# Nanobody designs against a Hyphomicrobiales DUF2794 domain-containing protein

Target sequence: MQVIPGDSDPSANRATTGPTPAPVVSFNRLELSRILNLYGRMVADGEWRDYAIDFLRDRAVFSVFRRSSEIPIYRIEKDPKLMRKQGMYSVISATGMILRRGHELDRVLLVIDRKLAVV

Starting nanobody, numbered sequentially along the chain: EVQLVESGGGLVQPGGSLTLSCAASGFTFSSYIMAWYRQAPGKKRELVAGILTDGFTFYADSVKGRFTISRDNAKNSVYLQMNSLRAEDTAVYYCAAFPYSPSSYATPHYWGQGTLVTVSS

All structures and binding effects here are computed predictions, not measurements.

1. L52→E, in CDR2, ranks far worse than the start, which remains the working design. The leucine rests against target R29, and with glutamate the binder has no reliable placement. An acid might be expected to pair with arginine, so the result suggests that nonpolar contact matters more here than charge.

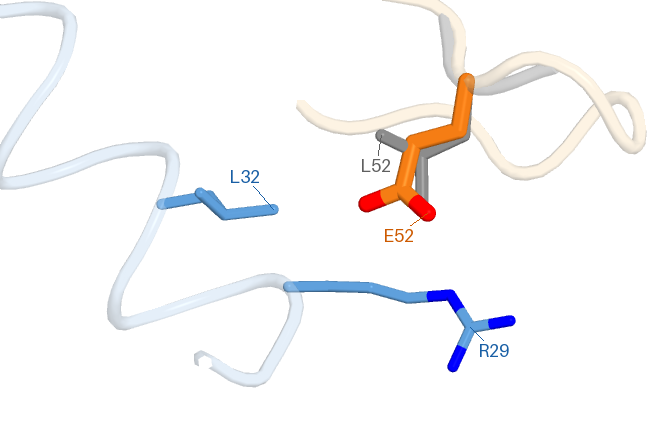
L52→E laid onto the earlier pose near target R29 and L32, with the old side chain gray, the new one orange and target residues blue. Here and below, any dashes link polar atoms that lie close in one sampled model; the description keeps to bonds found in a majority of the models.

2. A106→L, in CDR3, ranks about level with the working design and is not kept. Alanine only grazes target D50, Y51 and A52, whereas leucine lies against D50, Y51, F65 and S68. Binder I33 also gains contact with target L36, but binder Y37, F98 and P99 each lose some packing, which may cancel the gains.

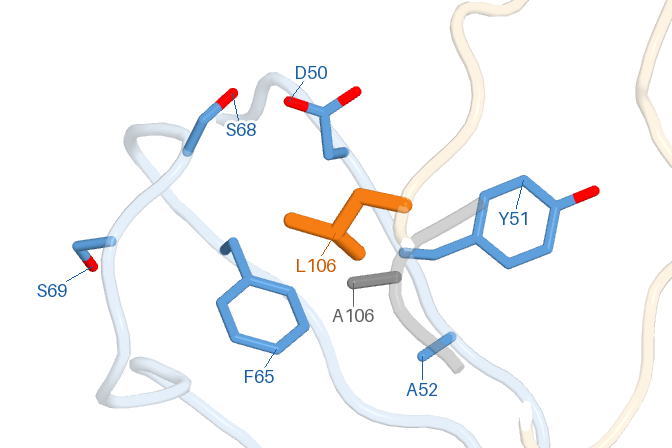
A106→L with target D50, Y51, F65 and S68.

3. With F56→Q + F58→K + H109→Y, the modelled interface deteriorates sharply. The CDR2 phenylalanines cover target R29 and S33, while H109 in CDR3 hydrogen-bonds to target Y39 and touches D50 and Y51. The variant cannot be placed with confidence, and the loss of two aromatic rings cannot be separated from the enlargement of a third.

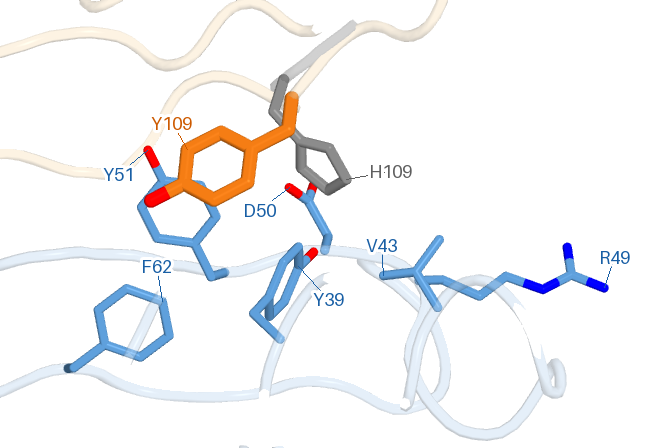
H109→Y on the earlier pose, with target Y39, D50 and Y51.

4. P99→N, in CDR3, is predicted to bind more weakly. Proline sits against target Y51 and hydrogen-bonds to it through the backbone. With asparagine the binding mode is uncertain, perhaps because a compact residue fits this spot better.

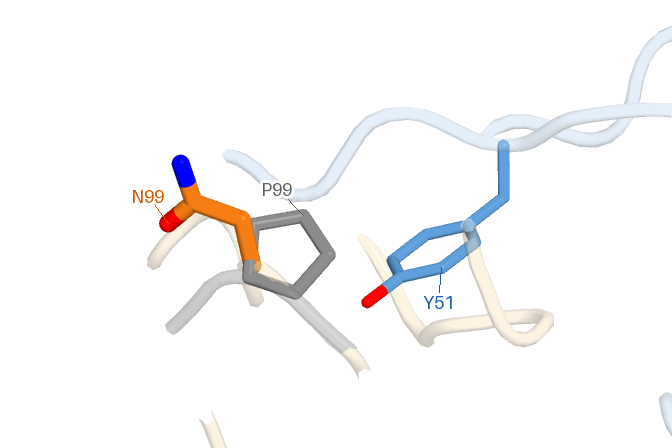
P99→N on the earlier pose, with target Y51.

5. L52→F comes out ahead in the prediction and becomes the working design. Phenylalanine keeps the contact with target R29 and also reaches L32 on the same helix. The broader nonpolar surface appears to outweigh the packing lost between binder Y37 and target L36, and between binder L47 and target S33.

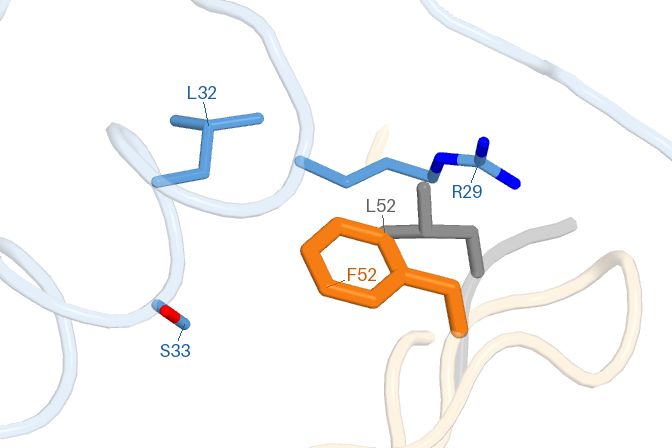
L52→F with target R29, L32 and S33.

6. I33→V + F56→R + Y100→A ranks far worse, with no dependable pose. In the working design, I33 in CDR1 touches target L36, binder F56 meets target R29 and L30, and Y100 in CDR3 meets target L32. All three mutations remove nonpolar surface, and one puts a positive charge near R29, so any could contribute.

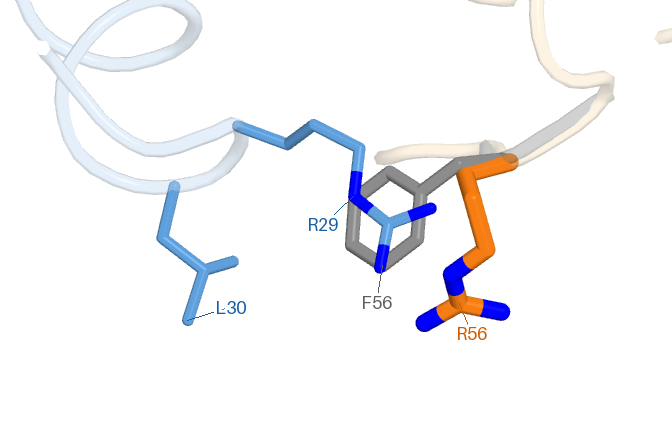
F56→R on the earlier pose, with target R29 and L30.

7. I33→V + F98→L + S103→L falls far behind in the prediction. Binder I33 and F98 share target L36, and F98 also meets Y39, while binder S103 pairs backbone to backbone with target I53. Shrinking both side chains over L36 may loosen the fit, but the variant has no trustworthy pose to check this against.

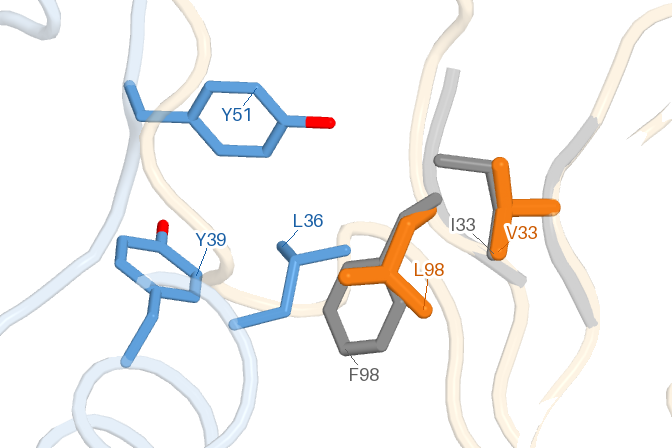
F98→L + I33→V on the earlier pose, with target L36, Y39 and Y51.

8. F98→Y + P99→A + S104→Y is predicted to bind much more weakly. The original CDR3 residues supply packing against target L36, Y39 and Y51, and backbone hydrogen bonds to target Y51 and D54. No convincing complex emerges. A bulky ring at binder position 104 could crowd the target strand, though this design does not isolate it.

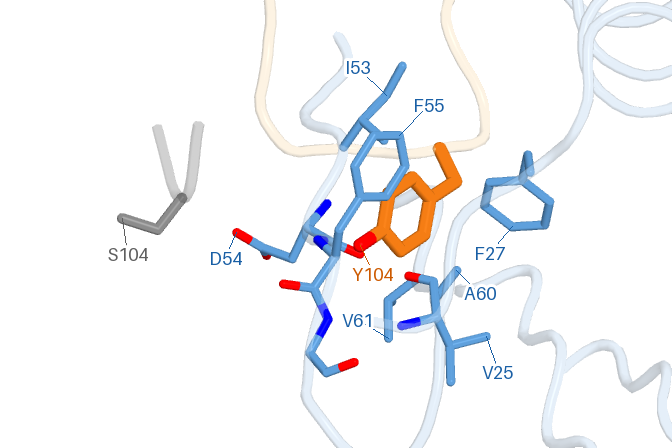
S104→Y on the earlier pose, with target I53, D54 and F55.

9. P99→R ranks worse. Proline's packing and backbone hydrogen bond with target Y51 give way to an uncertain placement. As with asparagine, a longer, more flexible side chain seems poorly suited to this position.

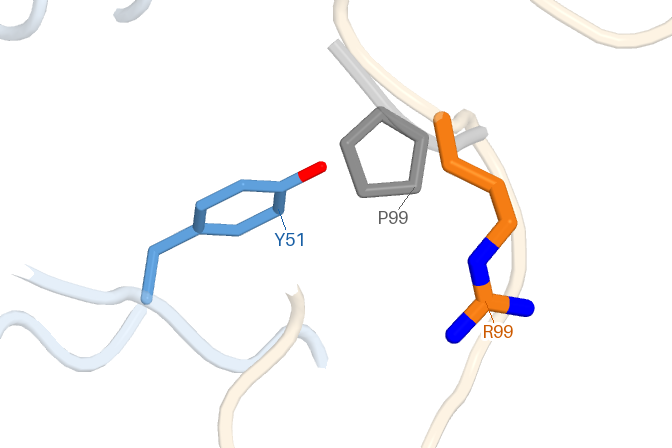
P99→R with target Y51.

10. The modelled interface deteriorates greatly with F52→Q + P99→W. Glutamine removes the ring lying on target R29 and L32, and tryptophan puts a very large group where proline meets target Y51. The binder is no longer reliably positioned, and earlier single mutations make both sites plausible causes.

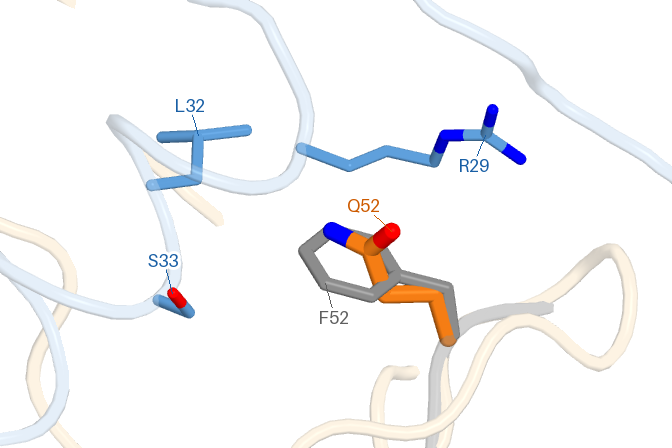
F52→Q on the earlier pose, with target R29, L32 and S33.

11. With P102→S, in CDR3, the modelled interface improves, and the mutation joins the working design. Proline only leans on target F55. Serine keeps that contact and adds hydrogen bonds to target D54 and the backbone of F55, so a small hydroxyl side chain appears to suit the polar groups along this strand.

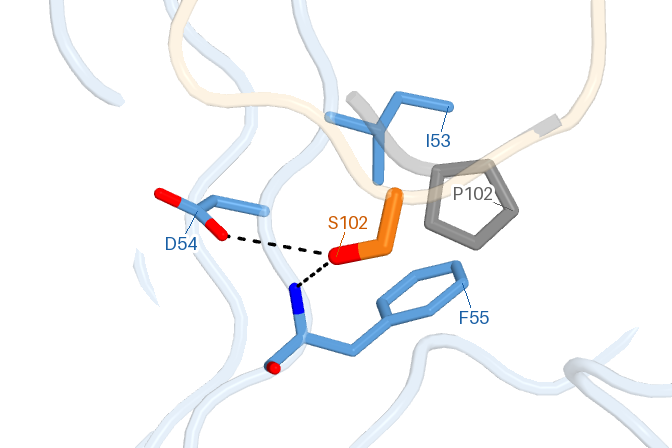
P102→S with target I53, D54 and F55.

12. S102→T + S103→K + P108→A comes out behind in the prediction. Threonine still touches target F55 but makes neither of serine's hydrogen bonds, lysine loses the backbone pairing with target I53, and alanine gives up a faint contact with target D50. The binder shifts, also breaking the hydrogen bond from framework L47 to target N37. Poorer alignment along the strand is a likely cause, though no one mutation can be blamed.

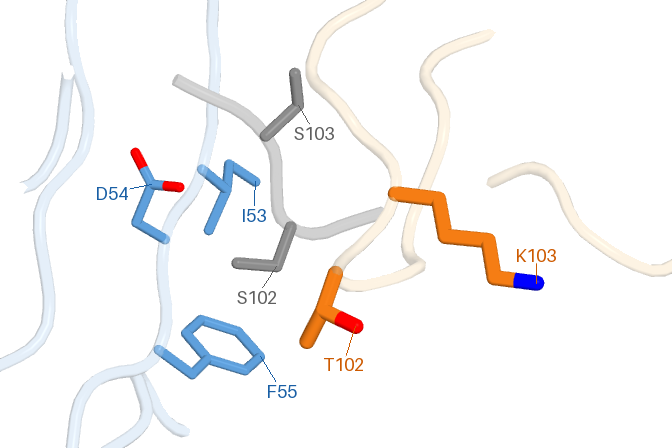
S102→T + S103→K with target I53, D54 and F55.

13. S104→L ranks far worse and yields no reliable pose. In the working design this serine only brushes target A52 and D54, so its contacts do not explain the size of the drop. The loop may need a small or polar residue here.

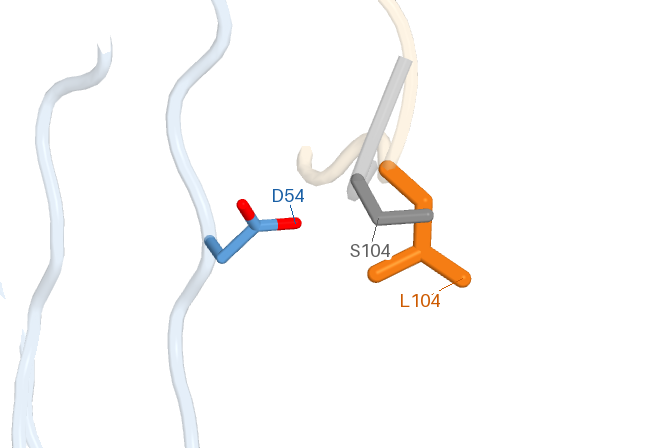
S104→L with target D54.

14. F98→M is predicted to bind more weakly. Methionine retains contact with target L36 and Y51 but not Y39. Binder H109 gains packing on target D50 yet loses its hydrogen bonds to Y39 and the R49 backbone, and binder P99 stops packing against target Y51. The phenylalanine ring probably helps organize its neighbors.

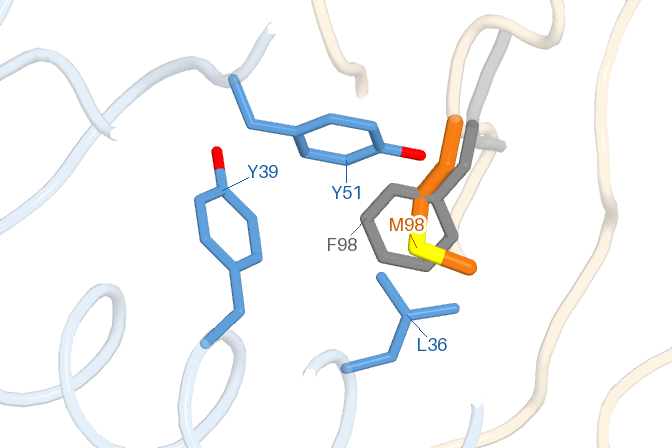
F98→M with target L36, Y39 and Y51.

15. F98→R comes out far behind in the prediction. Phenylalanine nestles among target L36, Y39 and Y51, and arginine leaves the binding mode unresolved. Burying a charge in this largely nonpolar patch would explain why it fares worse than methionine.

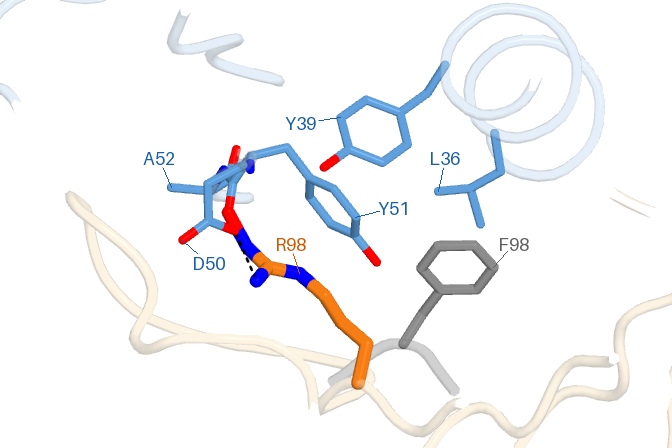
F98→R with target L36, Y39 and Y51.

16. P99→S + A106→P + H109→N ranks better, and all three mutations pass into the working design. Serine keeps the backbone hydrogen bond to target Y51 without proline's packing. Proline at 106 adds target S68 to alanine's contacts with D50 and F65, while asparagine reproduces histidine's contacts with target Y39, R49 and Y51. The gain cannot be assigned to any one change.

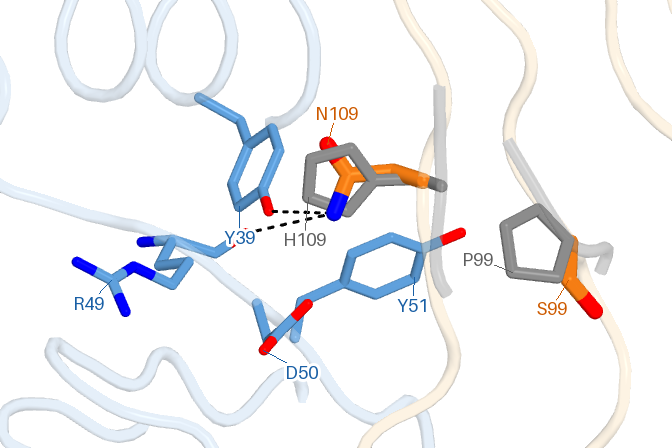
H109→N + P99→S with target Y39, R49, D50 and Y51.

17. With S102→W + P106→V + P108→Y, the modelled interface deteriorates severely. Tryptophan leaves target F55 for I4, valine loses target S68, and tyrosine only skims target Y51. The pose moves, and although binder T107 now lies against Y51, binder S103 no longer pairs with target I53. As in design 12, losing hold of the strand is a plausible cause.

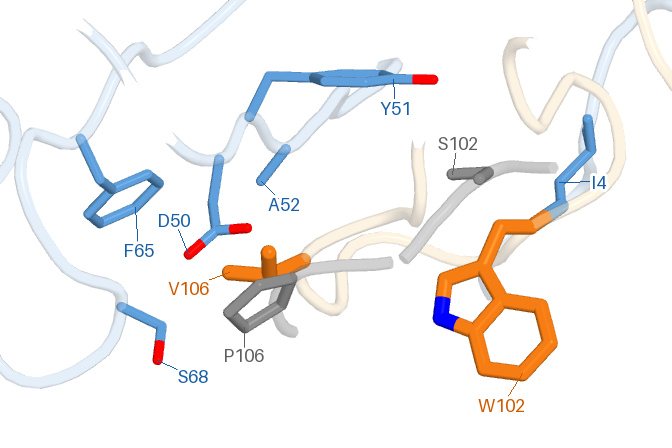
S102→W + P106→V, with the old binder laid onto the new pose, near target I4, D50, F65 and S68.

18. S101→Y + N109→H is predicted to bind more tightly and is kept. Tyrosine makes only glancing contact with target I53, as serine does, and also with F55. The restored histidine keeps target Y39 and Y51 but lacks the bond to the R49 backbone. Binder S99 and S102 gain hydrogen bonds to target Y51 and D54 respectively, so the pair's benefit may be indirect.

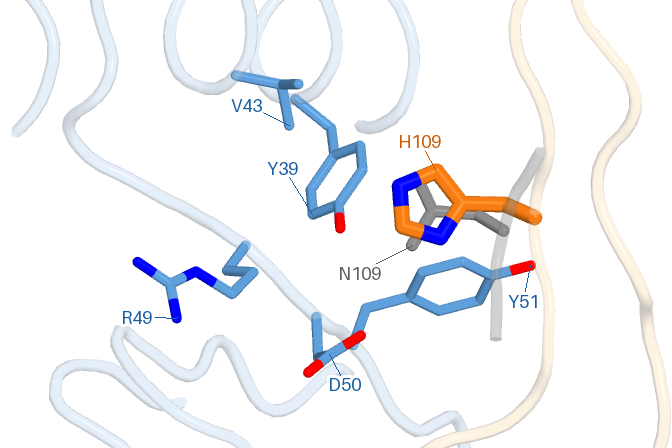
N109→H with target Y39, R49, D50 and Y51.

Design 18 is the best overall and ranks far better than the start, with a confidently predicted interface. It carries L52→F + P99→S + S101→Y + P102→S + A106→P.

Final sequence: EVQLVESGGGLVQPGGSLTLSCAASGFTFSSYIMAWYRQAPGKKRELVAGIFTDGFTFYADSVKGRFTISRDNAKNSVYLQMNSLRAEDTAVYYCAAFSYYSSSYPTPHYWGQGTLVTVSS

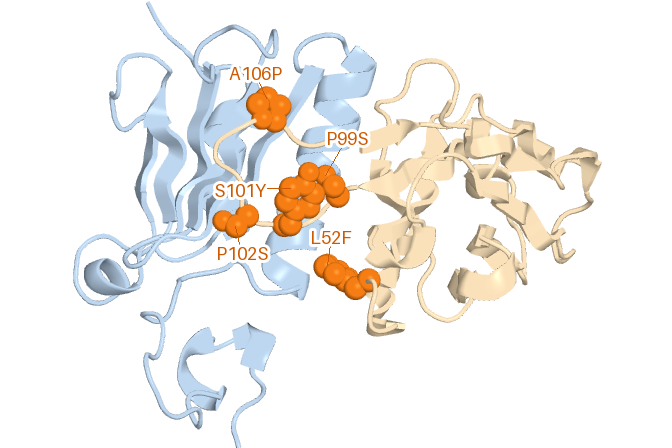
The final complex, with the target pale blue, the binder pale orange and side chains that differ from the start as orange spheres.

Against the target's helical surface, the predictions favor aromatic side chains: binder F52 on target R29 and L32, and binder F98 among target L36, Y39 and the adjoining strand's Y51. Binder F56, F58 and Y100 extend this cover, though they are changed only in combinations. The framework adds contacts, never varied here, through Y37, R45, L47 and W111. Salt bridges, also untested, join binder K44 to target D45 and binder D54 to target R29.

Along the target strand from Y51 to F55, the predictions favor compact CDR3 residues that form hydrogen bonds. Serine suits binder position 102 and is accepted at 99, while binder S103 and T107 pair with the backbone of target I53 and Y51. Proline fits at binder position 106, and either histidine or asparagine at 109 can bond to target Y39.

The predictions argue against glutamate at binder position 52, methionine or especially arginine at 98, longer side chains at 99, bulk at 104, and combinations that pull CDR3 away from its backbone pairing with the target strand.